A leucine in one of the target's loops, followed directly by an arginine and a phenylalanine, is the landmark of this site. Nearby lie a hydrophobic helical patch, the start of the chain and a loop with a pair of glycines. The target is a bacterial DUF6036 domain-containing protein, and the binder was an 83-residue minibinder. All structures and outcomes here were predicted by a model, and none came from an experiment.

Target sequence: MFRALEAAKVRYLVVGGVAVVLHGHLRFTADLDLVVQLEETNVRNAITALQALGFNPRAPVDPMELADAATRRSWIRDKGLTVFSLWSVEMPGTEVDLFVEEPFDFDDADTRAISADLGGIVVRVVGRDDLIAMKRAVGRPKDLEDAAVLTSLSEHDE

Starting binder: GKRKLSKYEIKERAQGLKLLAKFVLQGYPDFKKEILLSPDFSSITVRVINPDGKSGSVTVSSHSNNVADFIRRLKKVLDKINQ

The two are predicted to dock like this:
Amino acid sequence: MFRALEAAKVRYLVVGGVAVVLHGHLRFTADLDLVVQLEETNVRNAITALQALGFNPRAPVDPMELADAATRRSWIRDKGLTVFSLWSVEMPGTEVDLFVEEPFDFDDADTRAISADLGGIVVRVVGRDDLIAMKRAVGRPKDLEDAAVLTSLSEHDE
Amino acid sequence: GKRKLSKYEIKERAQGLKLLAKFVLQGYPDFKKEILLSPDFSSITVRVINPDGKSGSVTVSSHSNNVADFIRRLKKVLDKINQ
């Protein structure tokens, strides 16, 4: 998956629980959360790459509708949608969740992001401070625990 | 003073290592793969077999915080049998 996104020149950042793990807090997480830059061509390239790998939308919609800003606004307004979910038989039990809104200024956050090397596969990951801020904004007990551990790692590893 | 990891925390770490192994192994679709957690979750073993039948494995402690070292060791095994 990540190799295909890189080959397609997709601009994305891993966020959520996988980002927490990649920043050094090893724990269970089920879903892969991605912020794909919501520029129309970038979203189309992301969806094309995921479809070629056999990813299907959880909802009965054409996943290319994610590329349309008016459609995303209607999903948010009418359904309260926060993520657009895809699944594949190659990743059973795991959903790939694409944010329907950028939770930060993407270009700005990208300047603070890191690259994780997963055995020759480069994965773009949201910066630690932006991840902490996202976890604090959500504010559930597990998210606040993540934020606290990430903060502690920063203070010890610098 | 930091504490010993609980059984819950060790299990959580083992699951995180398993996730990382799954991501690395996506780069090797033709390999046979087995990711084994020890019964007490204190270790994870990744076994791989290439299409030619060459095999390798790596075992790491779930007490380790060194994500980069685990990925590096797994990549080293994969590179050796991918020649």
């Amino acid at each position: 998956m990540f190799r295909a996104l890189e080959a397609a020149k997709v601009r994305y950042l891993v966020v959520g629980g996988v980002a927490v793990v990649l920043h050094g807090h090893l724990r269970f997480t089920a879903d892969l959360d991605l912020v794909v830059q919501l520029e129309e061509t970038n979203v189309r390239n992301a969806i094309t790459a995921l479809q070629a790998l056999g990813f299907n939308p959880r909802a009965p919609v054409d996943p290319m509708e994610l590329a349309d800003a008016a459609t995303r606004r209607s999903w948010i307004r009418d359904k309260g949608l926060t993520v657009f979910s895809l699944w594949s038989v190659e990743m059973p039990g795991t959903e790939v969740d694409l944010f329907v809104e950028e939770p930060f200024d993407f270009d700005d956050a990208d300047t603070r992001a890191i690259s994780a090397d997963l055995g020759g596969i480069v994965v773009r990951v949201v910066g630690r401070d932006d991840l902490i801020a996202m976890k604090r904004a959500v504010g559930r007990p597990k998210d606040l625990e993540d934020a606290a551990v990430l903060t502690s790692l920063s203070e010890h590893d610098e | 003073g930091k504490r010993k990891l609980s059984k819950y925390e060790i299990k959580e770490r083992a699951q995180g290592l398993k996730l990382l192994a799954k991501f690395v192994l996506q780069g090797y679709p033709d390999f046979k793969k087995e990711i084994l957690l020890s019964p007490d979750f204190s270790s994870i073993t990744v076994r791989v077999i290439n299409p030619d039948g060459k095999s390798g494995s790596v075992t790491v402690s779930s007490h380790s915080n060194n994500v980069a070292d685990f990925i590096r060791r797994l990549k080293k095994v994969l590179d050796k049998i991918n020649q």

The binder's first helix ran from the target's Leu26, Arg27 and Phe28 past Val21 and Val18 to Met1, Phe2 and Leu118. Its second helix touched the target's Leu26, Leu118 and Gly119. Each round mutated the incumbent, the best binder so far.

## Round 1

Changing glutamate 12 to aspartate, isoleucine 71 to leucine and lysine 75 to valine scored below the starting design. The binder's Asp12 kept a backbone-to-backbone hydrogen bond with the target's Phe28 but lost the side-chain bond to that backbone, perhaps for lack of reach. Both second-helix replacements kept their partners. The pose also shifted, separating the binder's Phe23 from the target's Leu118, and no single mutation could be blamed.

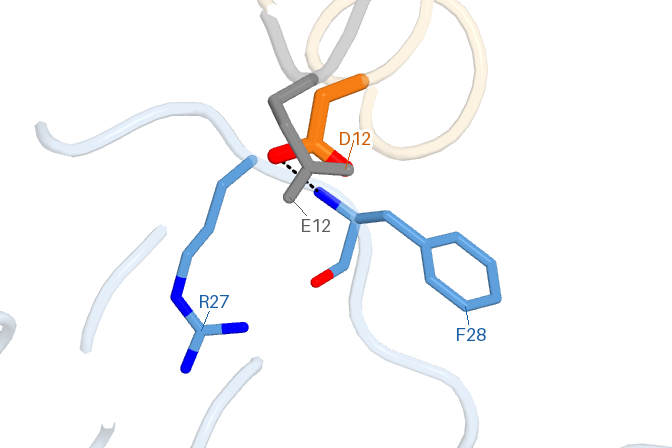
Glutamate 12 to aspartate beside the target's Arg27 and Phe28, with the old side chain gray, the new one orange and target residues blue. Dashes in these pictures mark polar contacts in a single prediction; the discussion ignores those that don't recur across predictions.

## Round 2

Glutamate 12 to glutamine, glutamine 26 to glutamate and glycine 27 to glutamine together scored above the starting design and were carried forward. The binder's Gly27 had only grazed the target, whereas Gln27 hydrogen-bonded to the target's Arg3 and Leu118 backbone and lay against Ile121. The binder's Glu26 kept a hydrogen bond to the target's Met1 backbone and added packing there. Its Gln12 retained the side-chain bond to the target's Phe28 backbone but gave up the other Phe28 contacts. The new amide at 27 was a plausible, unisolated source of the gain.

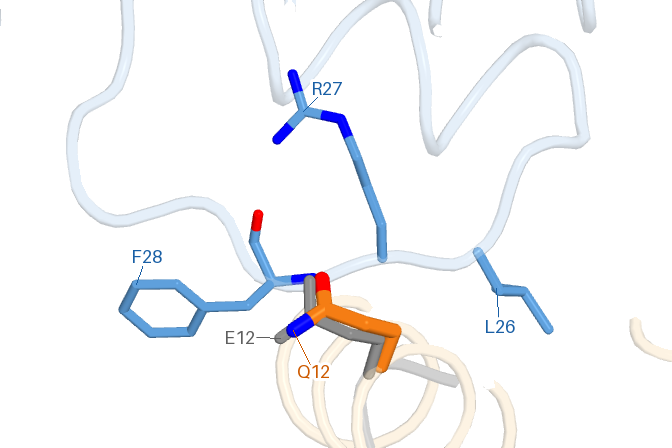
Glutamate 12 to glutamine beside the target's Leu26, Arg27 and Phe28.

## Round 3

With arginine 13 to histidine, glutamine 27 to asparagine and isoleucine 71 to valine, the design scored far below the incumbent. It could not be placed reliably on the target. Each mutation shortened a contacting side chain, so lost reach toward the target's Leu26, Arg3 or Leu118 was one possible cause.

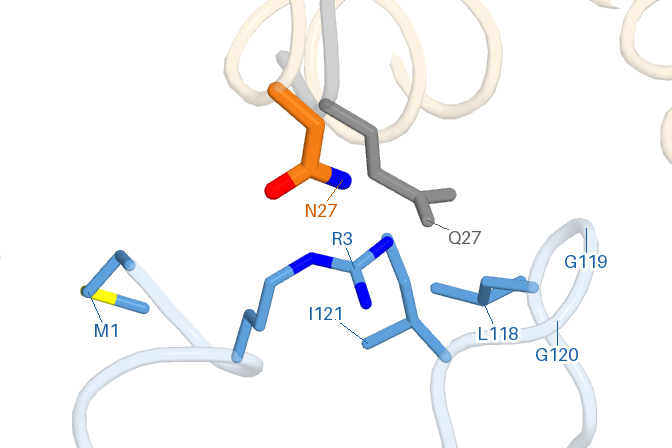
Glutamine 27 to asparagine near the target's Arg3, Leu118 and Ile121.

## Round 4

Leucine 19 to glutamate, phenylalanine 23 to valine and glutamate 26 to leucine gave a design that scored below the incumbent. The binder's small Val23 hardly reached the target's Phe2, Val18 and Leu118, where the ring had rested. Its Glu19 left the target's Val21 for Phe28 and Thr29, and its Leu26 left Met1 for Met91 and Thr94. The binder's Gln27 also lost its bonds to Arg3 and Leu118, turning to the target's Phe2. Poorer coverage of the hydrophobic patch probably contributed.

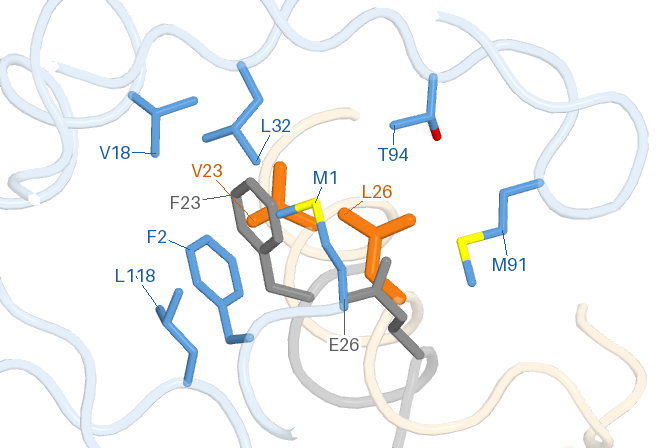
Phenylalanine 23 to valine and glutamate 26 to leucine, with the target's Met1, Phe2, Val18, Met91 and Leu118.

## Round 5

Pairing glutamate 26 to leucine with glutamine 27 to tyrosine scored far below the incumbent. The binder's Leu26, whose side chain cannot hydrogen-bond, again left the target's Met1 for Met91. Its Tyr27 bonded to and lay against the target's Arg3 but lost Leu118 and Ile121, suggesting that the ring fitted poorly beside that loop.

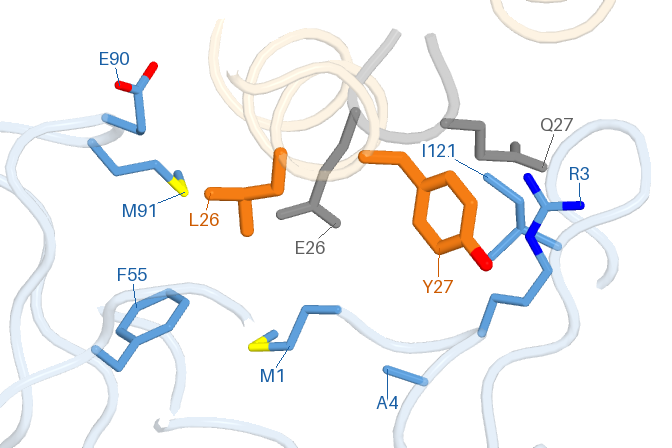
Glutamine 27 to tyrosine and glutamate 26 to leucine near the target's Met1, Arg3, Met91 and Ile121.

## Round 6

The design with phenylalanine 23 to methionine and alanine 68 to lysine scored above the incumbent and replaced it. The binder's Met23 met the same target residues as the ring had: Phe2, Val18 and Leu118. Position 68 made no lasting contact before or after. A flexible hydrophobic chain may have suited the patch better, but the contacts did not explain the gain, and the lysine could have contributed.

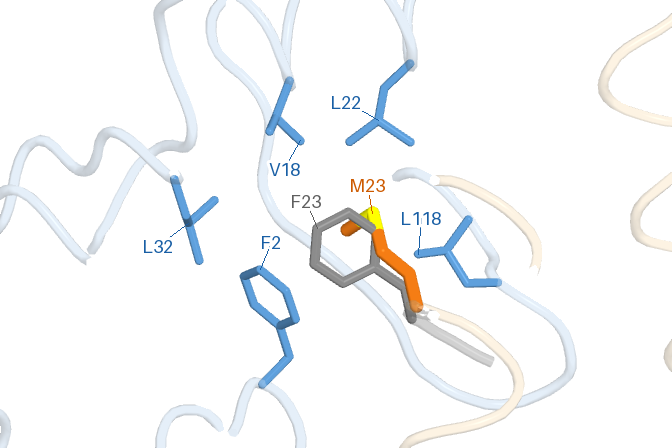
Phenylalanine 23 to methionine among the target's Phe2, Val18, Leu22 and Leu118.

## Round 7

Glycine 16 to glutamate, alone, scored far below the incumbent. The binder's Gly16 had skimmed the target's Val21, Leu26, Arg27 and Phe28, and with glutamate no dependable pose emerged. Light contact at a glycine can mean that the backbone lies too close to admit a side chain.

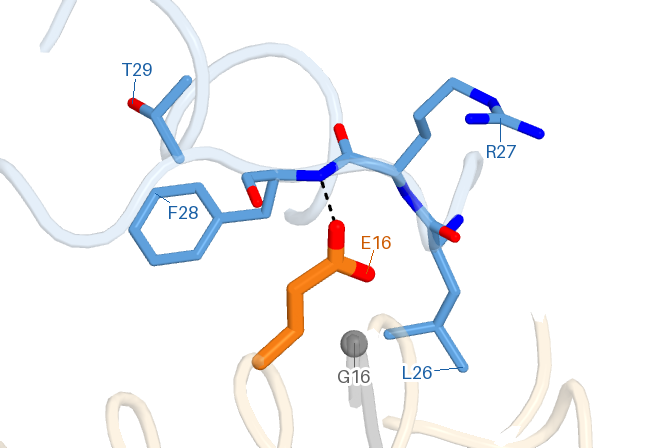
Glycine 16 to glutamate beside the target's Leu26, Arg27, Phe28 and Thr29.

## Round 8

Combining glutamine 12 to tyrosine, glutamine 27 to tryptophan and serine 64 to leucine scored far below the incumbent. The binder's position became uncertain. Large rings had replaced glutamines that bonded to the target's backbone at Phe28 and Leu118, while the loop position 64 had only brushed the target's Leu26. Crowding or lost hydrogen bonds could have been responsible.

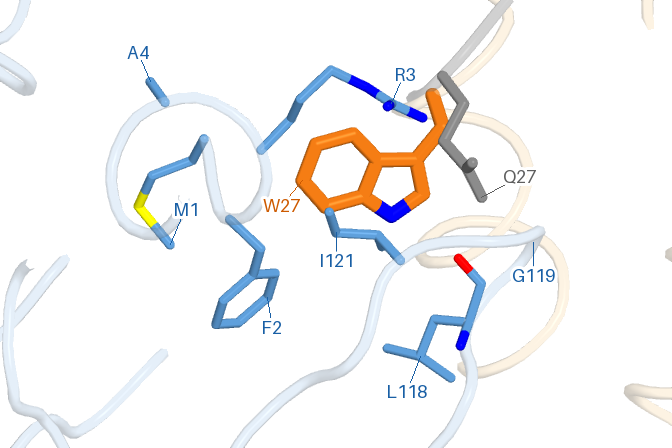
Glutamine 27 to tryptophan near the target's Met1, Arg3, Leu118 and Ile121.

## Round 9

After arginine 13 to tryptophan and glutamine 27 to histidine, the design scored far below the incumbent. The binder's Trp13 still lay on the target's Leu26, though the binder's Val67 lost that contact. Its His27 held the target's Arg3 and Ile121 but not the Leu118 backbone. As with tyrosine, a bond to Arg3 evidently did not ensure a good outcome.

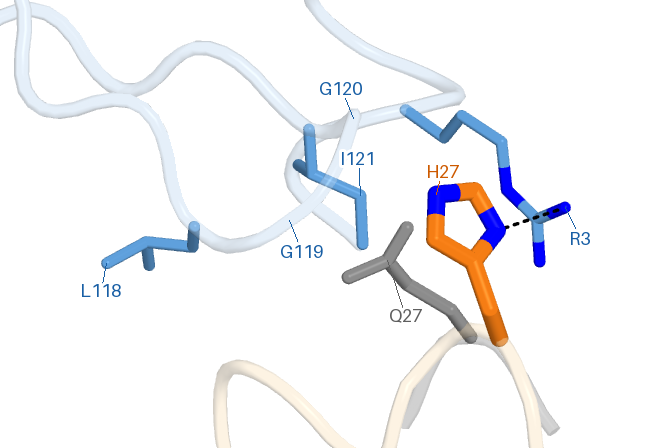
Glutamine 27 to histidine near the target's Arg3, Leu118 and Ile121.

## Round 10

The single mutation glycine 16 to phenylalanine scored far below the incumbent, and no reliable complex was predicted. A hydrophobic ring might have complemented the target's Val21 and Leu26, yet it fared like glutamate. That pointed to lack of room more than to charge.

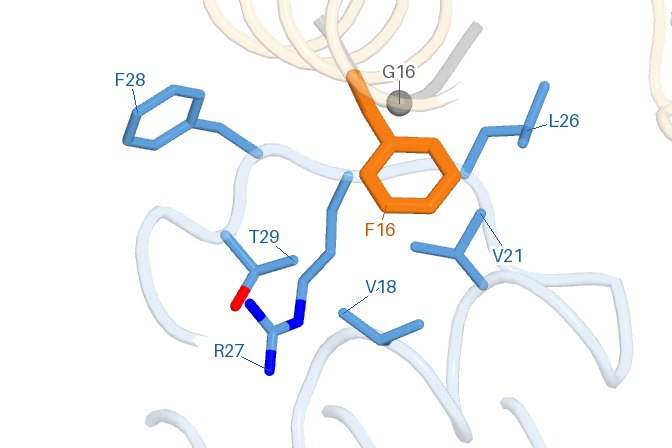
Glycine 16 to phenylalanine near the target's Val21, Leu26, Arg27 and Phe28.

## Round 11

Leucine 17 to glutamate, methionine 23 to glycine and valine 24 to tyrosine jointly scored far below the incumbent, leaving the pose unresolved. They put a charge where the binder had met the target's Leu26, removed the side chain covering Phe2 and Val18, and added bulk beside Leu118. Any of these could have disrupted the hydrophobic face.

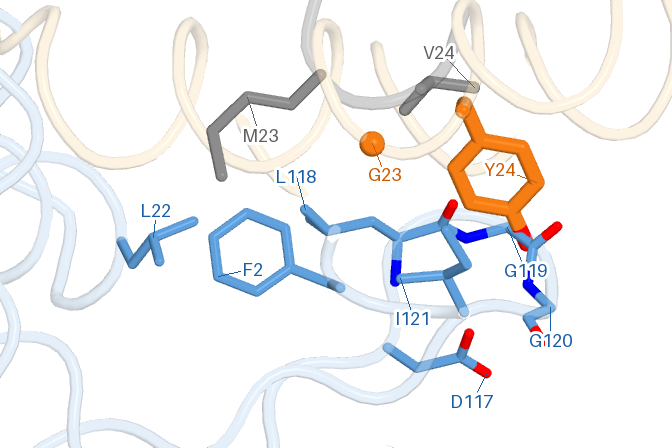
Methionine 23 to glycine and valine 24 to tyrosine, laid onto the earlier pose near the target's Phe2, Leu22 and Leu118.

## Round 12

Leucine 17 to tyrosine scored about level with the incumbent, which stayed. The ring rested on the target's Leu26 as the leucine had, and the binder's Leu20 gained contact there too. Either an aliphatic or an aromatic surface apparently served.

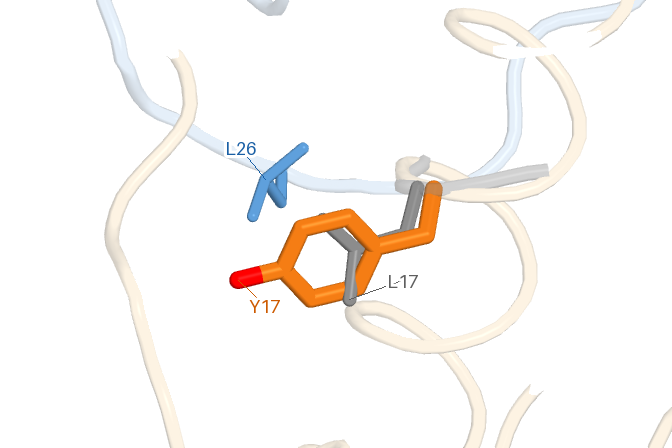
Leucine 17 to tyrosine beside the target's Leu26.

## Round 13

Returning glutamine 12 to glutamate while changing glutamate 34 to arginine scored below the incumbent. The binder's Glu12 kept the packing on the target's Arg27 and the bond to the Phe28 backbone. Position 34, in a binder strand, had no persistent target contact in either form. The contacts left the drop unexplained, but an acid near Arg27 was no guarantee of improvement.

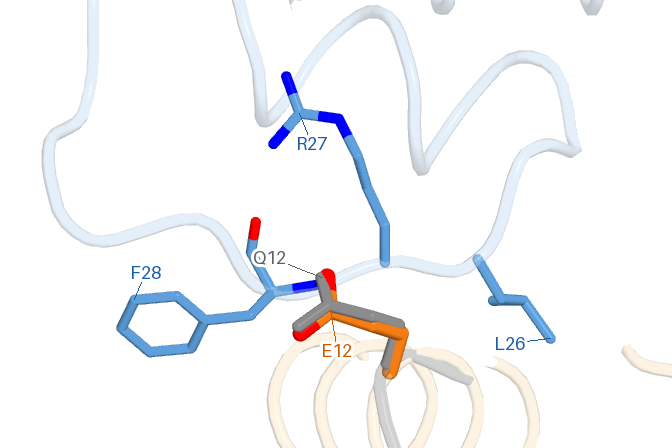
Glutamine 12 to glutamate beside the target's Leu26, Arg27 and Phe28.

## Round 14

Glutamine 15 to phenylalanine, glutamate 26 to serine and glutamine 27 to leucine scored roughly even with the incumbent and were not kept. The binder's Phe15 stayed on the target's Phe28, its Ser26 lost Met1, and its Leu27 traded hydrogen bonds for packing on the target's Gly120 and Ile121. The bonds from 26 and 27 were therefore dispensable in this combination, perhaps because nonpolar packing compensated.

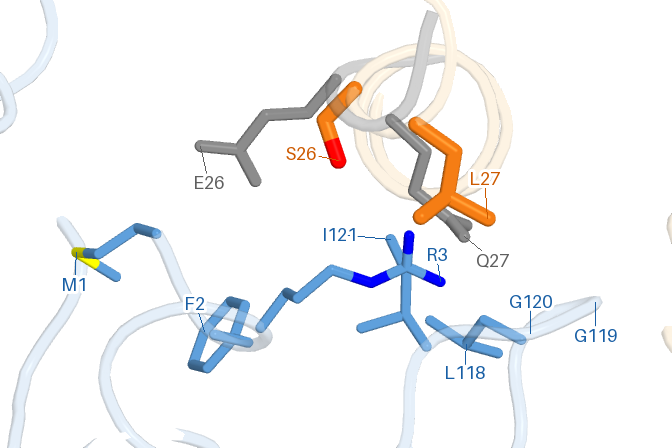
Glutamine 27 to leucine and glutamate 26 to serine near the target's Met1, Arg3, Gly120 and Ile121.

## Round 15

A design carrying glycine 16 to tryptophan, leucine 20 to tyrosine and isoleucine 71 to threonine scored far below the incumbent. No trustworthy pose was found. Earlier results made position 16 the likeliest cause, although the other mutations also altered contacts, with the target's Val21 and Leu118 respectively.

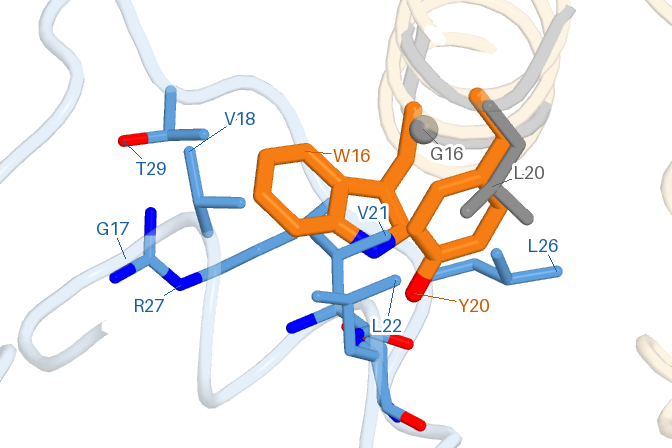
Glycine 16 to tryptophan and leucine 20 to tyrosine, laid onto the earlier pose near the target's Val18, Val21 and Leu26.

## Round 16

Asparagine 65 to threonine scored above the incumbent and took its place. This binder loop position went from no stable contact to grazing the target's Leu26. Meanwhile the binder's Val67 gained packing on the target's Gly24, and its Gln27 gained a hydrogen bond to the Ile121 backbone. The benefit was probably indirect, through a small adjustment in how the binder sat.

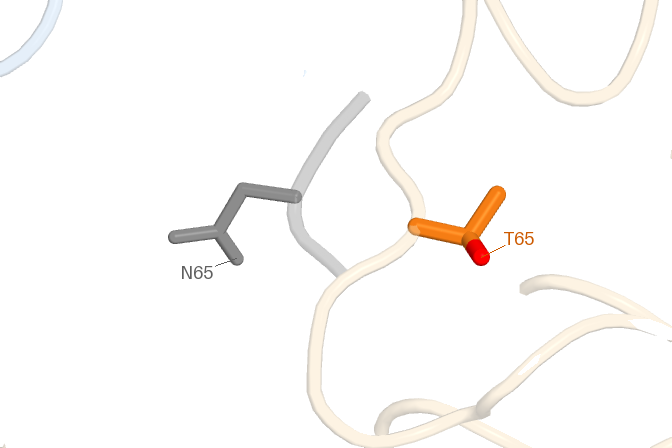
Asparagine 65 to threonine, with the old binder laid onto the new pose and no target residue close enough to draw.

## The resulting design

The best design overall carried the mutations of rounds 2, 6 and 16. It scored far above the start, with a confidently predicted interface.

Final binder: GKRKLSKYEIKQRAQGLKLLAKMVLEQYPDFKKEILLSPDFSSITVRVINPDGKSGSVTVSSHSTNVKDFIRRLKKVLDKINQ

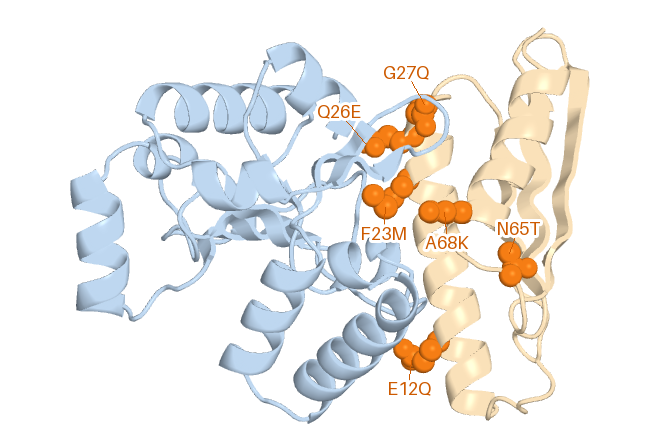
The whole final complex, with the target pale blue, the binder pale orange and side chains that differ from the start as orange spheres.

## What the target wants

The predictions favored a hydrophobic first-helix face. Binder position 23 covered the target's Phe2, Val18, Leu22 and Leu118 with methionine, while the binder's Leu19 and Leu20 met Val21, and its Val24 and Ile71 met Leu118. The target's Leu26 was covered by the binder's Arg13, Val67 and position 17, where leucine or tyrosine served. Threonine was favored at nearby binder position 65.

At the edges, the favored designs used long polar side chains to reach the target's backbone: the binder's Gln12 to Phe28, its Glu26 to Met1, and its Gln27 to Leu118 and Ile121. Leucine at 27 was tolerated in one combination.

The clearest predicted preference was to keep glycine at binder position 16. The predictions also argued against small residues at 23 and aromatic rings at 27, though those were only tried alongside other mutations.